# Shaping a minibinder against a ribonuclease H-like protein

The target was a ribonuclease H-like domain-containing protein from Methanothermobacter.

Target sequence: MILTGMAWIEDCKIHVRQRLAPEPSMEAAVLEIFHHIPPDSVLVTFNGASFDIPYIRRRSVFHNLSNRLEQCHVDLYHVSRRLWGCSLPDCKLCTVESHILGVERDLDIPGAYVPDYYHTYLSTGNPGPLVPVVEHNREDIINMALLLSHINSGSTD

Starting minibinder: MSRDPYEFTVEGPNGRPVRLRFSPRSRALRSAVVVAELSRTPEGVWELRWRFDLRALLRAARR

Structure prediction before any mutation:
Amino acid sequence: MILTGMAWIEDCKIHVRQRLAPEPSMEAAVLEIFHHIPPDSVLVTFNGASFDIPYIRRRSVFHNLSNRLEQCHVDLYHVSRRLWGCSLPDCKLCTVESHILGVERDLDIPGAYVPDYYHTYLSTGNPGPLVPVVEHNREDIINMALLLSHINSGSTD
Amino acid sequence: MSRDPYEFTVEGPNGRPVRLRFSPRSRALRSAVVVAELSRTPEGVWELRWRFDLRALLRAARR
């Protein structure tokens, strides 16, 4: 895990915090971002219950970190399937963003390209290839926060 | 904020500075940024912190 990010909403602002490892050996330092999650908060993910949460727990145990992530959990993929599963072509985040939020990303890399971009950075020392990786992660977590805000406003069409 | 809230200078190959721009990828983000900071933690990882105006984001998304 070379990039971690989280967002929260406070005082009508979306706050975003991201950590990026300049070397794969710095995984513990990127995982420490999750130490800042209050124990009484609700964790919000998009399809994170099946992979992201267990993966973060496993890597935290490997590094002797205390990231238990035992807070109440809302998975927006599951929520989106319940609300729009019959009316959308799929419930991928980009589909829900476009159809429900009206958000279109300008240029975005597929998540499958992330390893190639990071490898290019490692092999050249040029940080330029990291830019799309950070942008993709930032847009994902912001749009999850917007989706949550939309759902909470009571608009579920 | 300097001239561009999405642009930062980092150390590149051979210690040479490199400018990176973490461009907004939607129209809504372009007008909503309040805070943008890039730093290094004591452990040596890059940390980005952003703050966006929620009302501006929601207004632009509905456009």

All structures and binding outcomes described here are computed predictions, not laboratory measurements.

## The binder's loops and second strand

Trial 1 introduced P13R, P24L and A36P into the binder, and predicted affinity stayed about level. Binder P13 had rested against target G125 and N126. The longer arginine formed a salt bridge with target E23, lay along Y121 and L122, and hydrogen-bonded to the L122 backbone. Binder positions 24 and 36 made little or no contact. Elsewhere, binder F22 lost its backbone hydrogen bond to target R138, so losses may have offset gains. The starting sequence remained the working design.

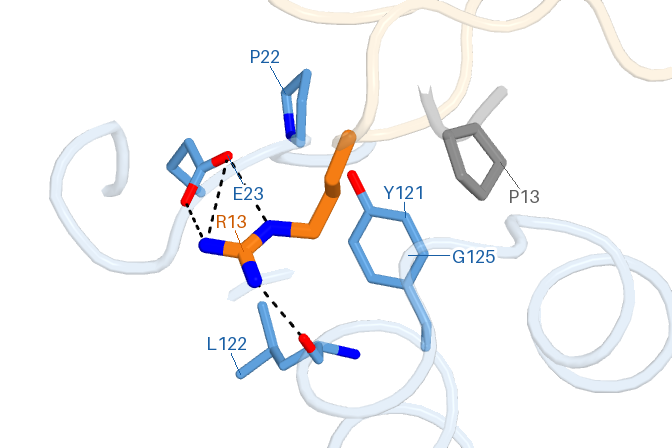
P13R near target E23, Y121 and L122, with the old binder laid onto the new pose, the old side chain gray, the new one orange and target residues blue. Each close-up shows one of several predicted models, with close polar atoms joined by dashes; the description keeps to bonds found in a majority of the models.

Trial 2 combined P13R, R25L and R63Q, and the result was expected to be a stronger binder. Binder R13 made the same contacts as in trial 1, and position 63 stayed clear of the target. At loop position 25, leucine gave up arginine's salt bridge to target E135 but lay against D108, E135 and E139, keeping the backbone hydrogen bonds to D106 and E139. Acidic neighbors evidently did not demand a positive charge here. No single swap could be credited, and all three entered the working design.

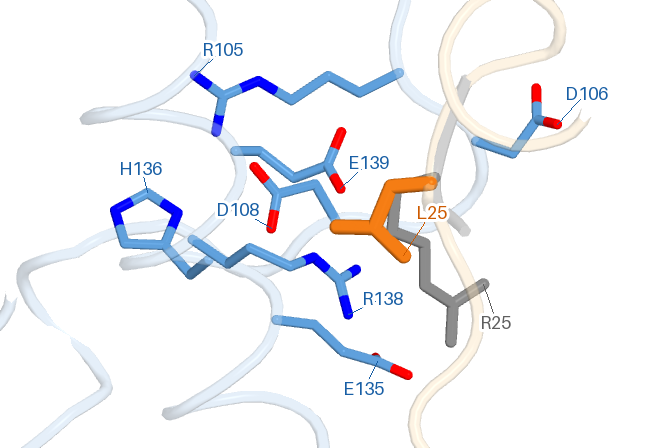
R25L among target D106, D108, E135 and E139.

In trial 3, R21E and F22K in the second strand were predicted to diminish binding. Binder position 21 only grazed the target before and after. Binder F22, however, had covered target V131 and V134, and lysine found no lasting contact. The binder shifted, and its R13 lost the salt bridge to target E23. A charged side chain was probably a poor partner for the nonpolar valines. Neither swap was kept.

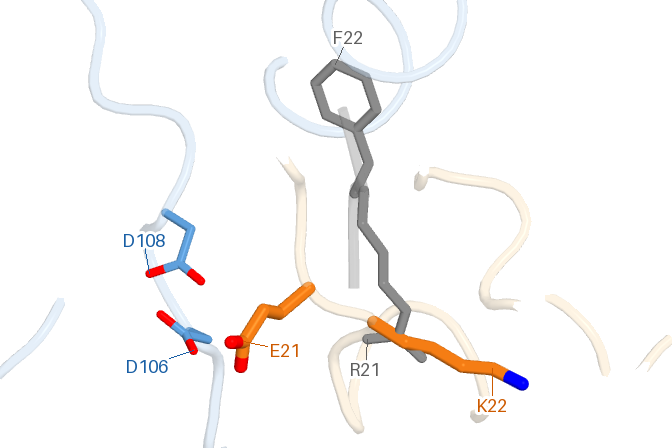
F22K and R21E with target D106 and D108, the old binder laid onto the new pose.

Trial 4 tested R13L, L48Y and R49H, and predicted affinity fell. Binder L13 still lay along target Y121 and L122, but leucine could supply neither the salt bridge to E23 nor the hydrogen bond to L122. In the fourth strand, binder Y48 added contact with target L20, and H49 removed a positive charge from beside target R17. The lost polar bonds may have outweighed these changes, and the working design stood.

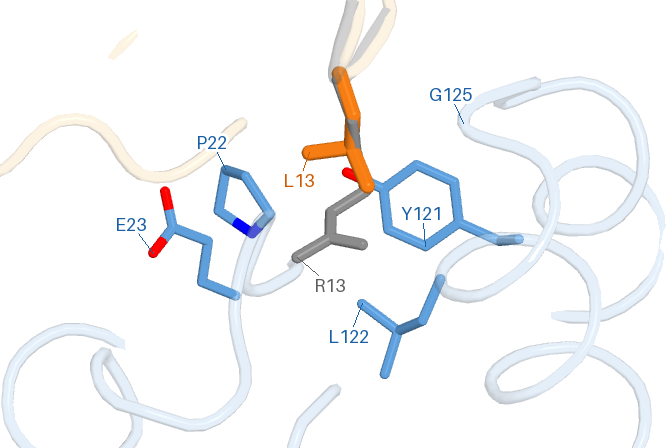
R13L beside target E23, Y121 and L122.

## The loop facing target D106, E135 and E139

With L25F, F52W and L58R, trial 5 was predicted to bind more weakly. Binder F25 moved toward target R105 and L107 and lost both backbone hydrogen bonds that leucine had made. Binder R30 also lost its salt bridge to target D106. Binder W52 gained contact with target V16 and R138, while R58 traded contact with target L146 for hydrogen bonds to S149 and S153. Disturbance of the loop was a plausible cause, and the swaps were discarded.

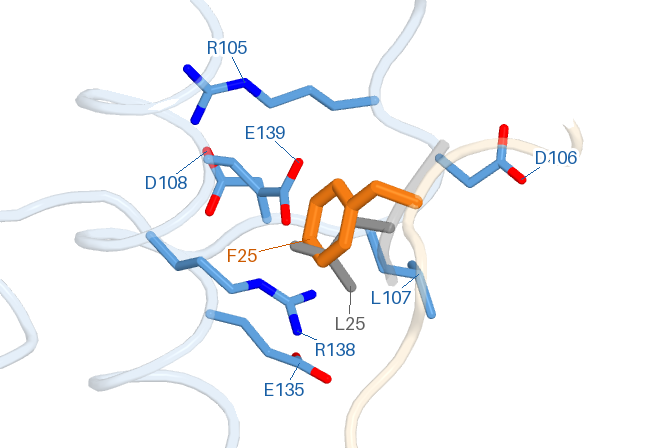
L25F near target R105, D106, L107 and E139.

Trial 6 brought in S23R, P24L and L29A, and predicted affinity rose. Binder S23 had held target E135 and R138 through its backbone. Arginine kept those bonds and added a salt bridge to E135, a partner left free by R25L. Binder L24 settled against target R138, which proline had only brushed, while shortening binder L29 gave up most of its contact with target E139 and I142. The new charge pair may have helped, though it was not tested alone. All three swaps joined the working design.

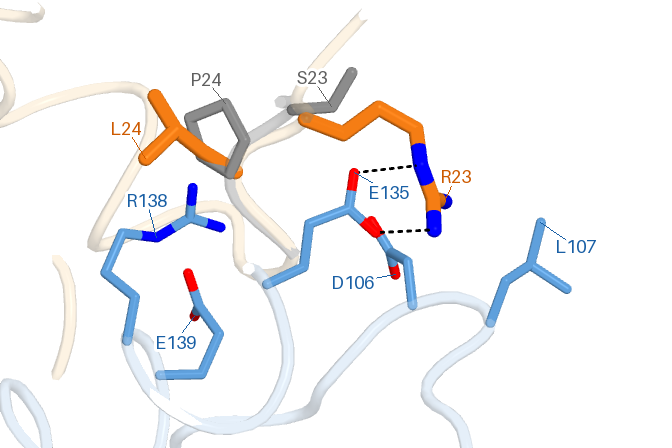
S23R and P24L near target E135, R138 and E139.

The trial 7 variant, carrying V18I, L20H and L25H, was expected to be a much weaker binder. Binder I18 nearly lost the contact valine had made with target P127, and H20 placed a polar ring against target P127 and V131. Binder H25 hydrogen-bonded to target E135 but lost the backbone bond to E139. Binder W46 also came away from target P127 and L130, suggesting that the nonpolar patch had loosened along with the loop. Nothing was carried forward.

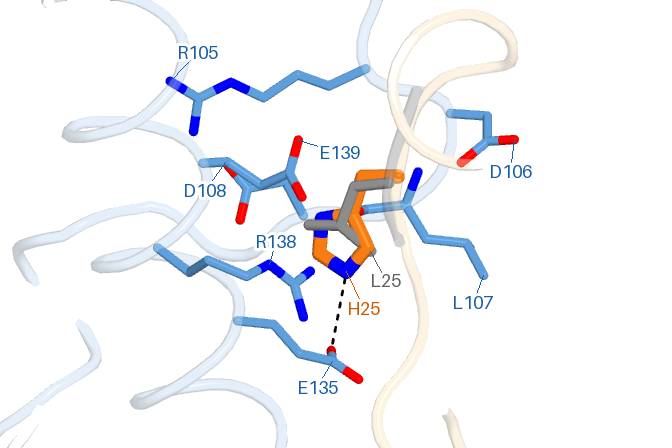
L25H among target D106, L107, E135 and E139.

## The nonpolar patch and the paired strand

Trial 8 paired F22W with E43R, and these were predicted to diminish binding. Binder W22 covered target V131 and V134 as phenylalanine had. Binder R43 replaced a like-charge encounter with target E32 by a salt bridge. Meanwhile, binder W46 moved from target P127 toward Y121, and binder D53 lost a salt bridge to target K13. The contacts at the swapped positions did not explain the decline, and both swaps were dropped.

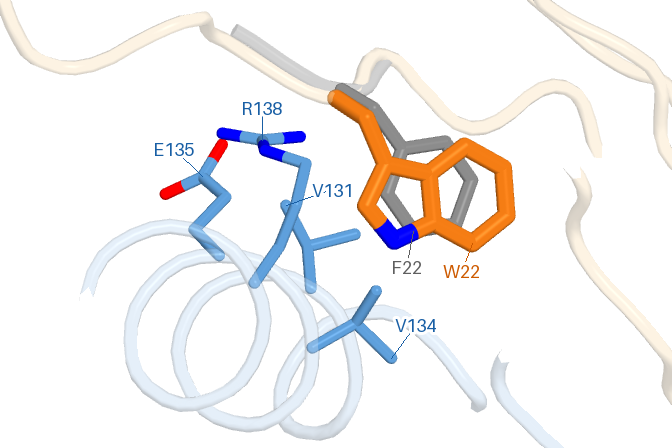
F22W beside target V131 and V134.

Predicted affinity also fell with F22Y, L25I and L54W in trial 9. Binder Y22 retained the valine contacts, but its neighbor in the interface, W46, again left target P127. Binder I25 lost the backbone bond to target E139, perhaps because a side chain branched so near the backbone fitted the loop less well. In the second helix, binder W54 reached beyond leucine's contacts to target I9, A145, L146 and S149. This wider coverage did not rescue the combination, which was set aside.

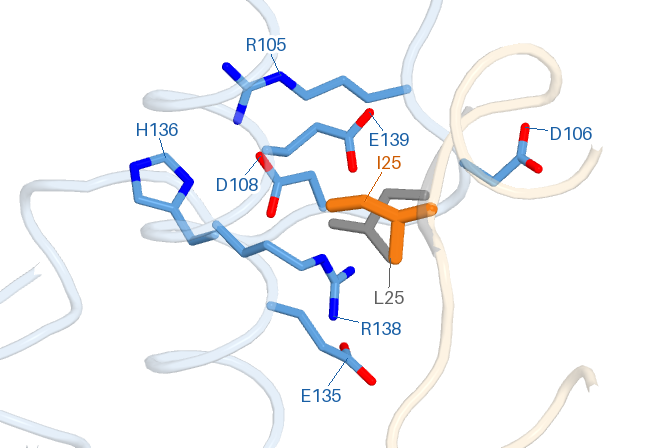
L25I near target D106, D108, E135 and E139.

Trial 10 made the swaps R13S, F22E and L25Y, and predicted affinity fell sharply. None of the new residues kept a stable hold on the target. Serine was probably too short to reach target E23, glutamate was ill suited to V131 and V134, and tyrosine preserved neither loop bond to D106 or E139. With all these sites disengaged together, the loss could not be apportioned. The working design was retained.

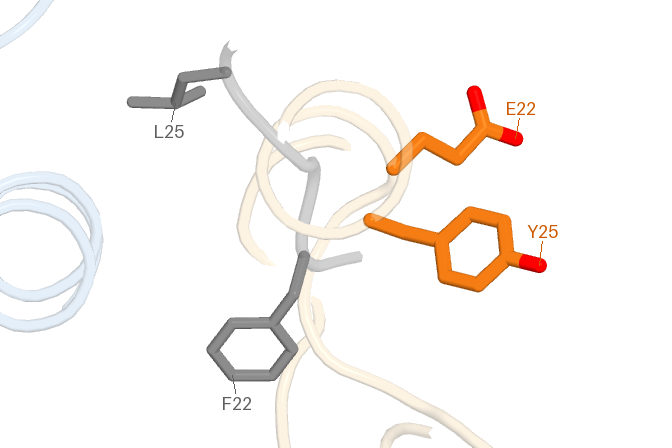
L25Y and F22E, with the old binder laid onto the new pose and no target residue close enough to draw.

In trial 11, E47I, F52Y and D53F in the fourth strand left predicted binding essentially unchanged. Binder I47 gave up glutamate's salt bridges to target R17 and R19, and F53 replaced the salt bridge to target K13 with simple side-chain contact. Binder Y52 kept its backbone pairing with target I14 and added a hydrogen bond to R138. The lost charge pairs may have contributed little, or the new contacts may have compensated. The swaps were not adopted.

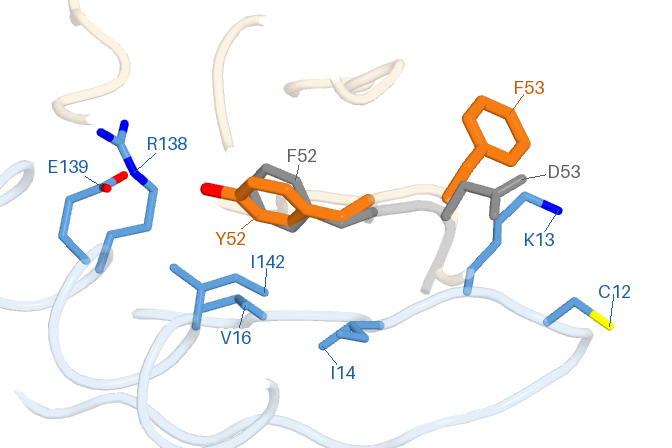
F52Y and D53F near target K13, I14, V16, R138 and I142.

## The second helix and the loop anchors

Trial 12, with L54M and A61V in the second helix, was predicted to bind about as tightly as the working design. Binder M54 preserved leucine's contacts with target C12 and I14 and extended to I9. Binder V61 met target V103, which alanine had only skimmed. These nonpolar additions appeared to be tolerated without benefit, and neither was kept.

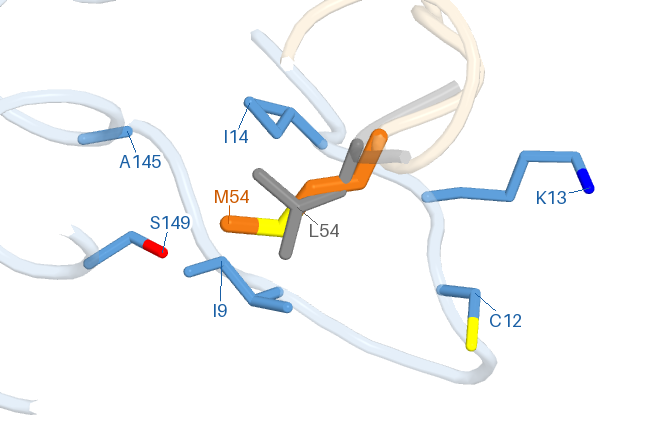
L54M beside target I9, C12 and I14.

Trial 13 combined R23K, L25F and A61V, giving what was expected to be a weaker binder. Despite its positive charge, binder K23 did not reproduce arginine's salt bridge to target E135. Binder F25 lost the backbone bond to target D106, and binder R30 lost its salt bridge to that residue, as in trial 5. Binder V61 touched target L101 and V103. Since A61V had been tolerated in trial 12, the loop swaps were the likelier cause. All were rejected.

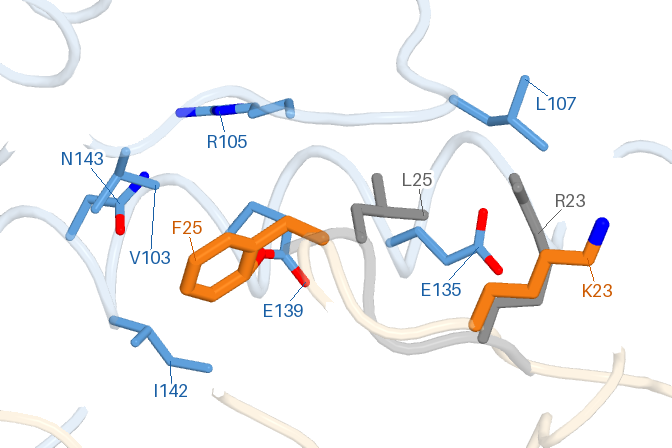
L25F and R23K near target R105, L107, E135 and E139.

The swaps of trial 14, R40V and L58Q, were predicted to boost binding. Binder position 40, in the third strand, had no lasting target contact as either residue. At position 58, glutamine exchanged leucine's contact with target L146 for a hydrogen bond to S149. An amide suits a serine hydroxyl, but an indirect effect of R40V could not be excluded. Both swaps passed into the working design.

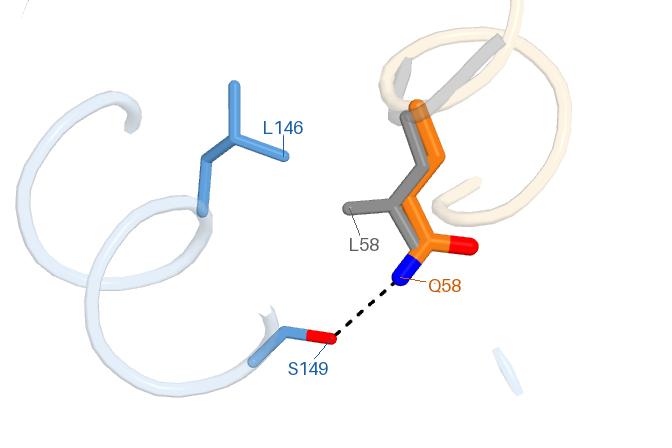
L58Q beside target L146 and S149.

Trial 15 introduced V10L, L25S and L54I, and the variant was predicted to bind far more weakly. In the first strand, binder L10 lost valine's contact with target P127, and nearby R13 left target Y121 and L122. Binder S25 still hydrogen-bonded to target E139, but leucine's backbone bonds and its contacts with D108 and E135 were gone. Binder I54 kept its hold on target C12 and I14, making the other swaps the more probable culprits. The working design stayed as it was.

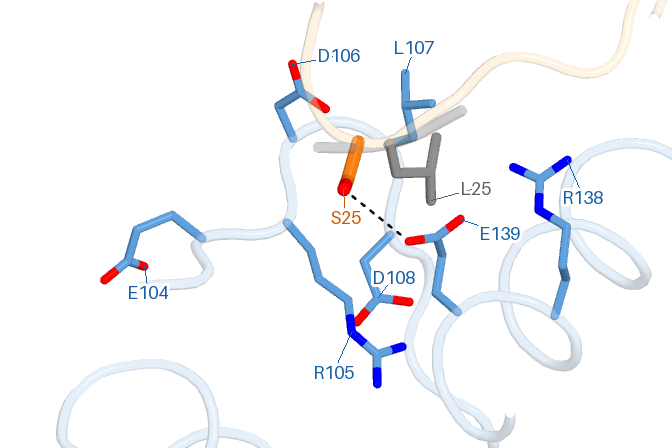
L25S near target D106, D108 and E139.

With R13N, F22K and E43R in trial 16, predicted affinity dropped steeply. The shorter binder N13 touched only target Y121 and lost the salt bridge to E23. Binder K22 abandoned target V131 and V134, as in trial 3, and binder R23 lost its pairing with target E135. Binder R43 again bridged to target E32, apparently too little to compensate. None of the swaps was kept.

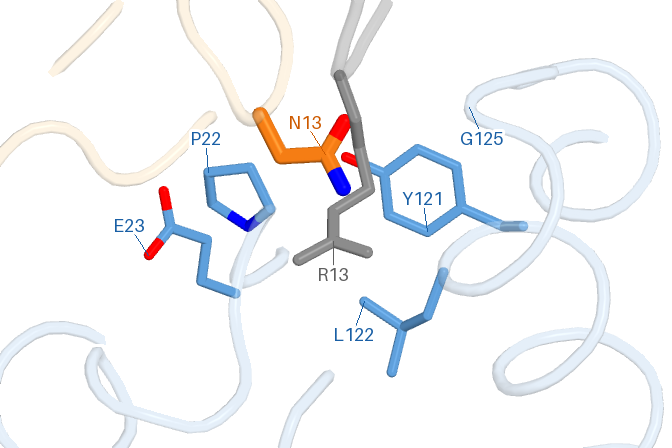
R13N near target E23, Y121 and L122.

Trial 17 tested Q58L and A61L, and predicted affinity hardly moved. Binder L58 lost the hydrogen bond to target S149 and only brushed L146, while binder L61 gained contact with target V103. Either that gain balanced the loss, or the glutamine bond had mattered less than trial 14 suggested. The working design was left unchanged.

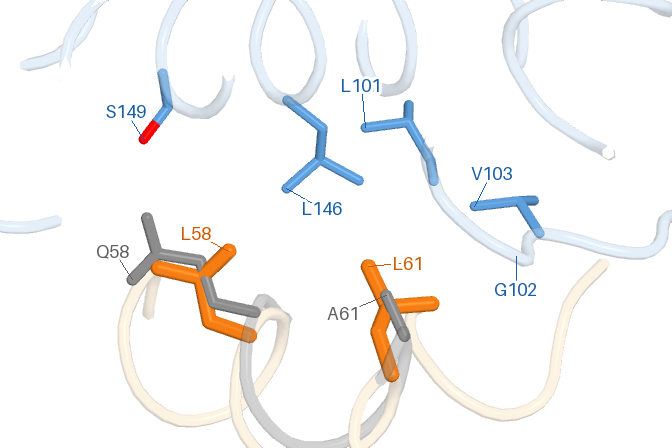
A61L and Q58L near target V103, L146 and S149.

## What the predictions favored

The best design came from trial 14 and was expected to be a much stronger binder than the start, with a confidently modelled interface. It carried P13R, S23R, P24L, R25L, L29A, R40V, L58Q and R63Q.

Final minibinder: MSRDPYEFTVEGRNGRPVRLRFRLLSRAARSAVVVAELSVTPEGVWELRWRFDLRALQRAARQ

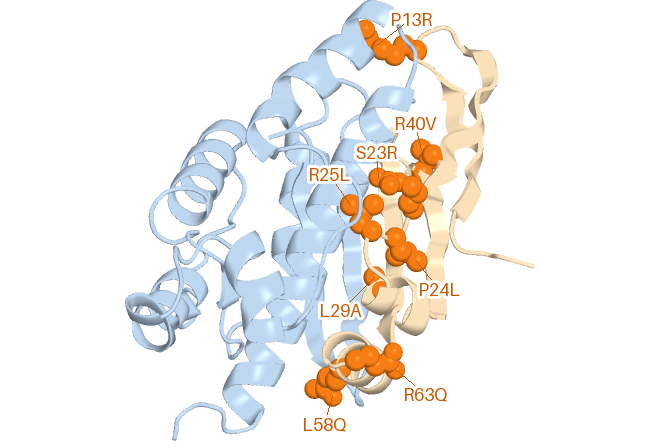
The final complex, with the target pale blue, the binder pale orange and side chains that differ from the start as orange spheres.

The predicted interface rested on strand pairing, with the backbones of binder W46, L48, W50, F52 and L54 bonded to target L20, Q18, V16, I14 and C12. Beside it, the models favored nonpolar binder residues V10, V18, L20, F22 and W46 over target P127, L130, V131 and V134. At binder position 22, charged residues lost the patch, and larger rings appeared only in variants with lower predicted affinity.

In the binder's loops, the predictions favored arginine at 13 and 23, reaching target E23 and E135, and leucine at 25. Every replacement for that leucine, whether aromatic, small or branched near the backbone, lost at least one backbone bond to target D106 or E139. Binder positions 54, 58 and 61 seemed more permissive, although added bulk brought no predicted gain.

Because swaps were made in groups, these preferences remained inferences. Overall, the predictions favored preserving the backbone bonds and nonpolar patch, keeping charge away from binder position 22, and avoiding trades of loop contacts for peripheral salt bridges or larger side chains.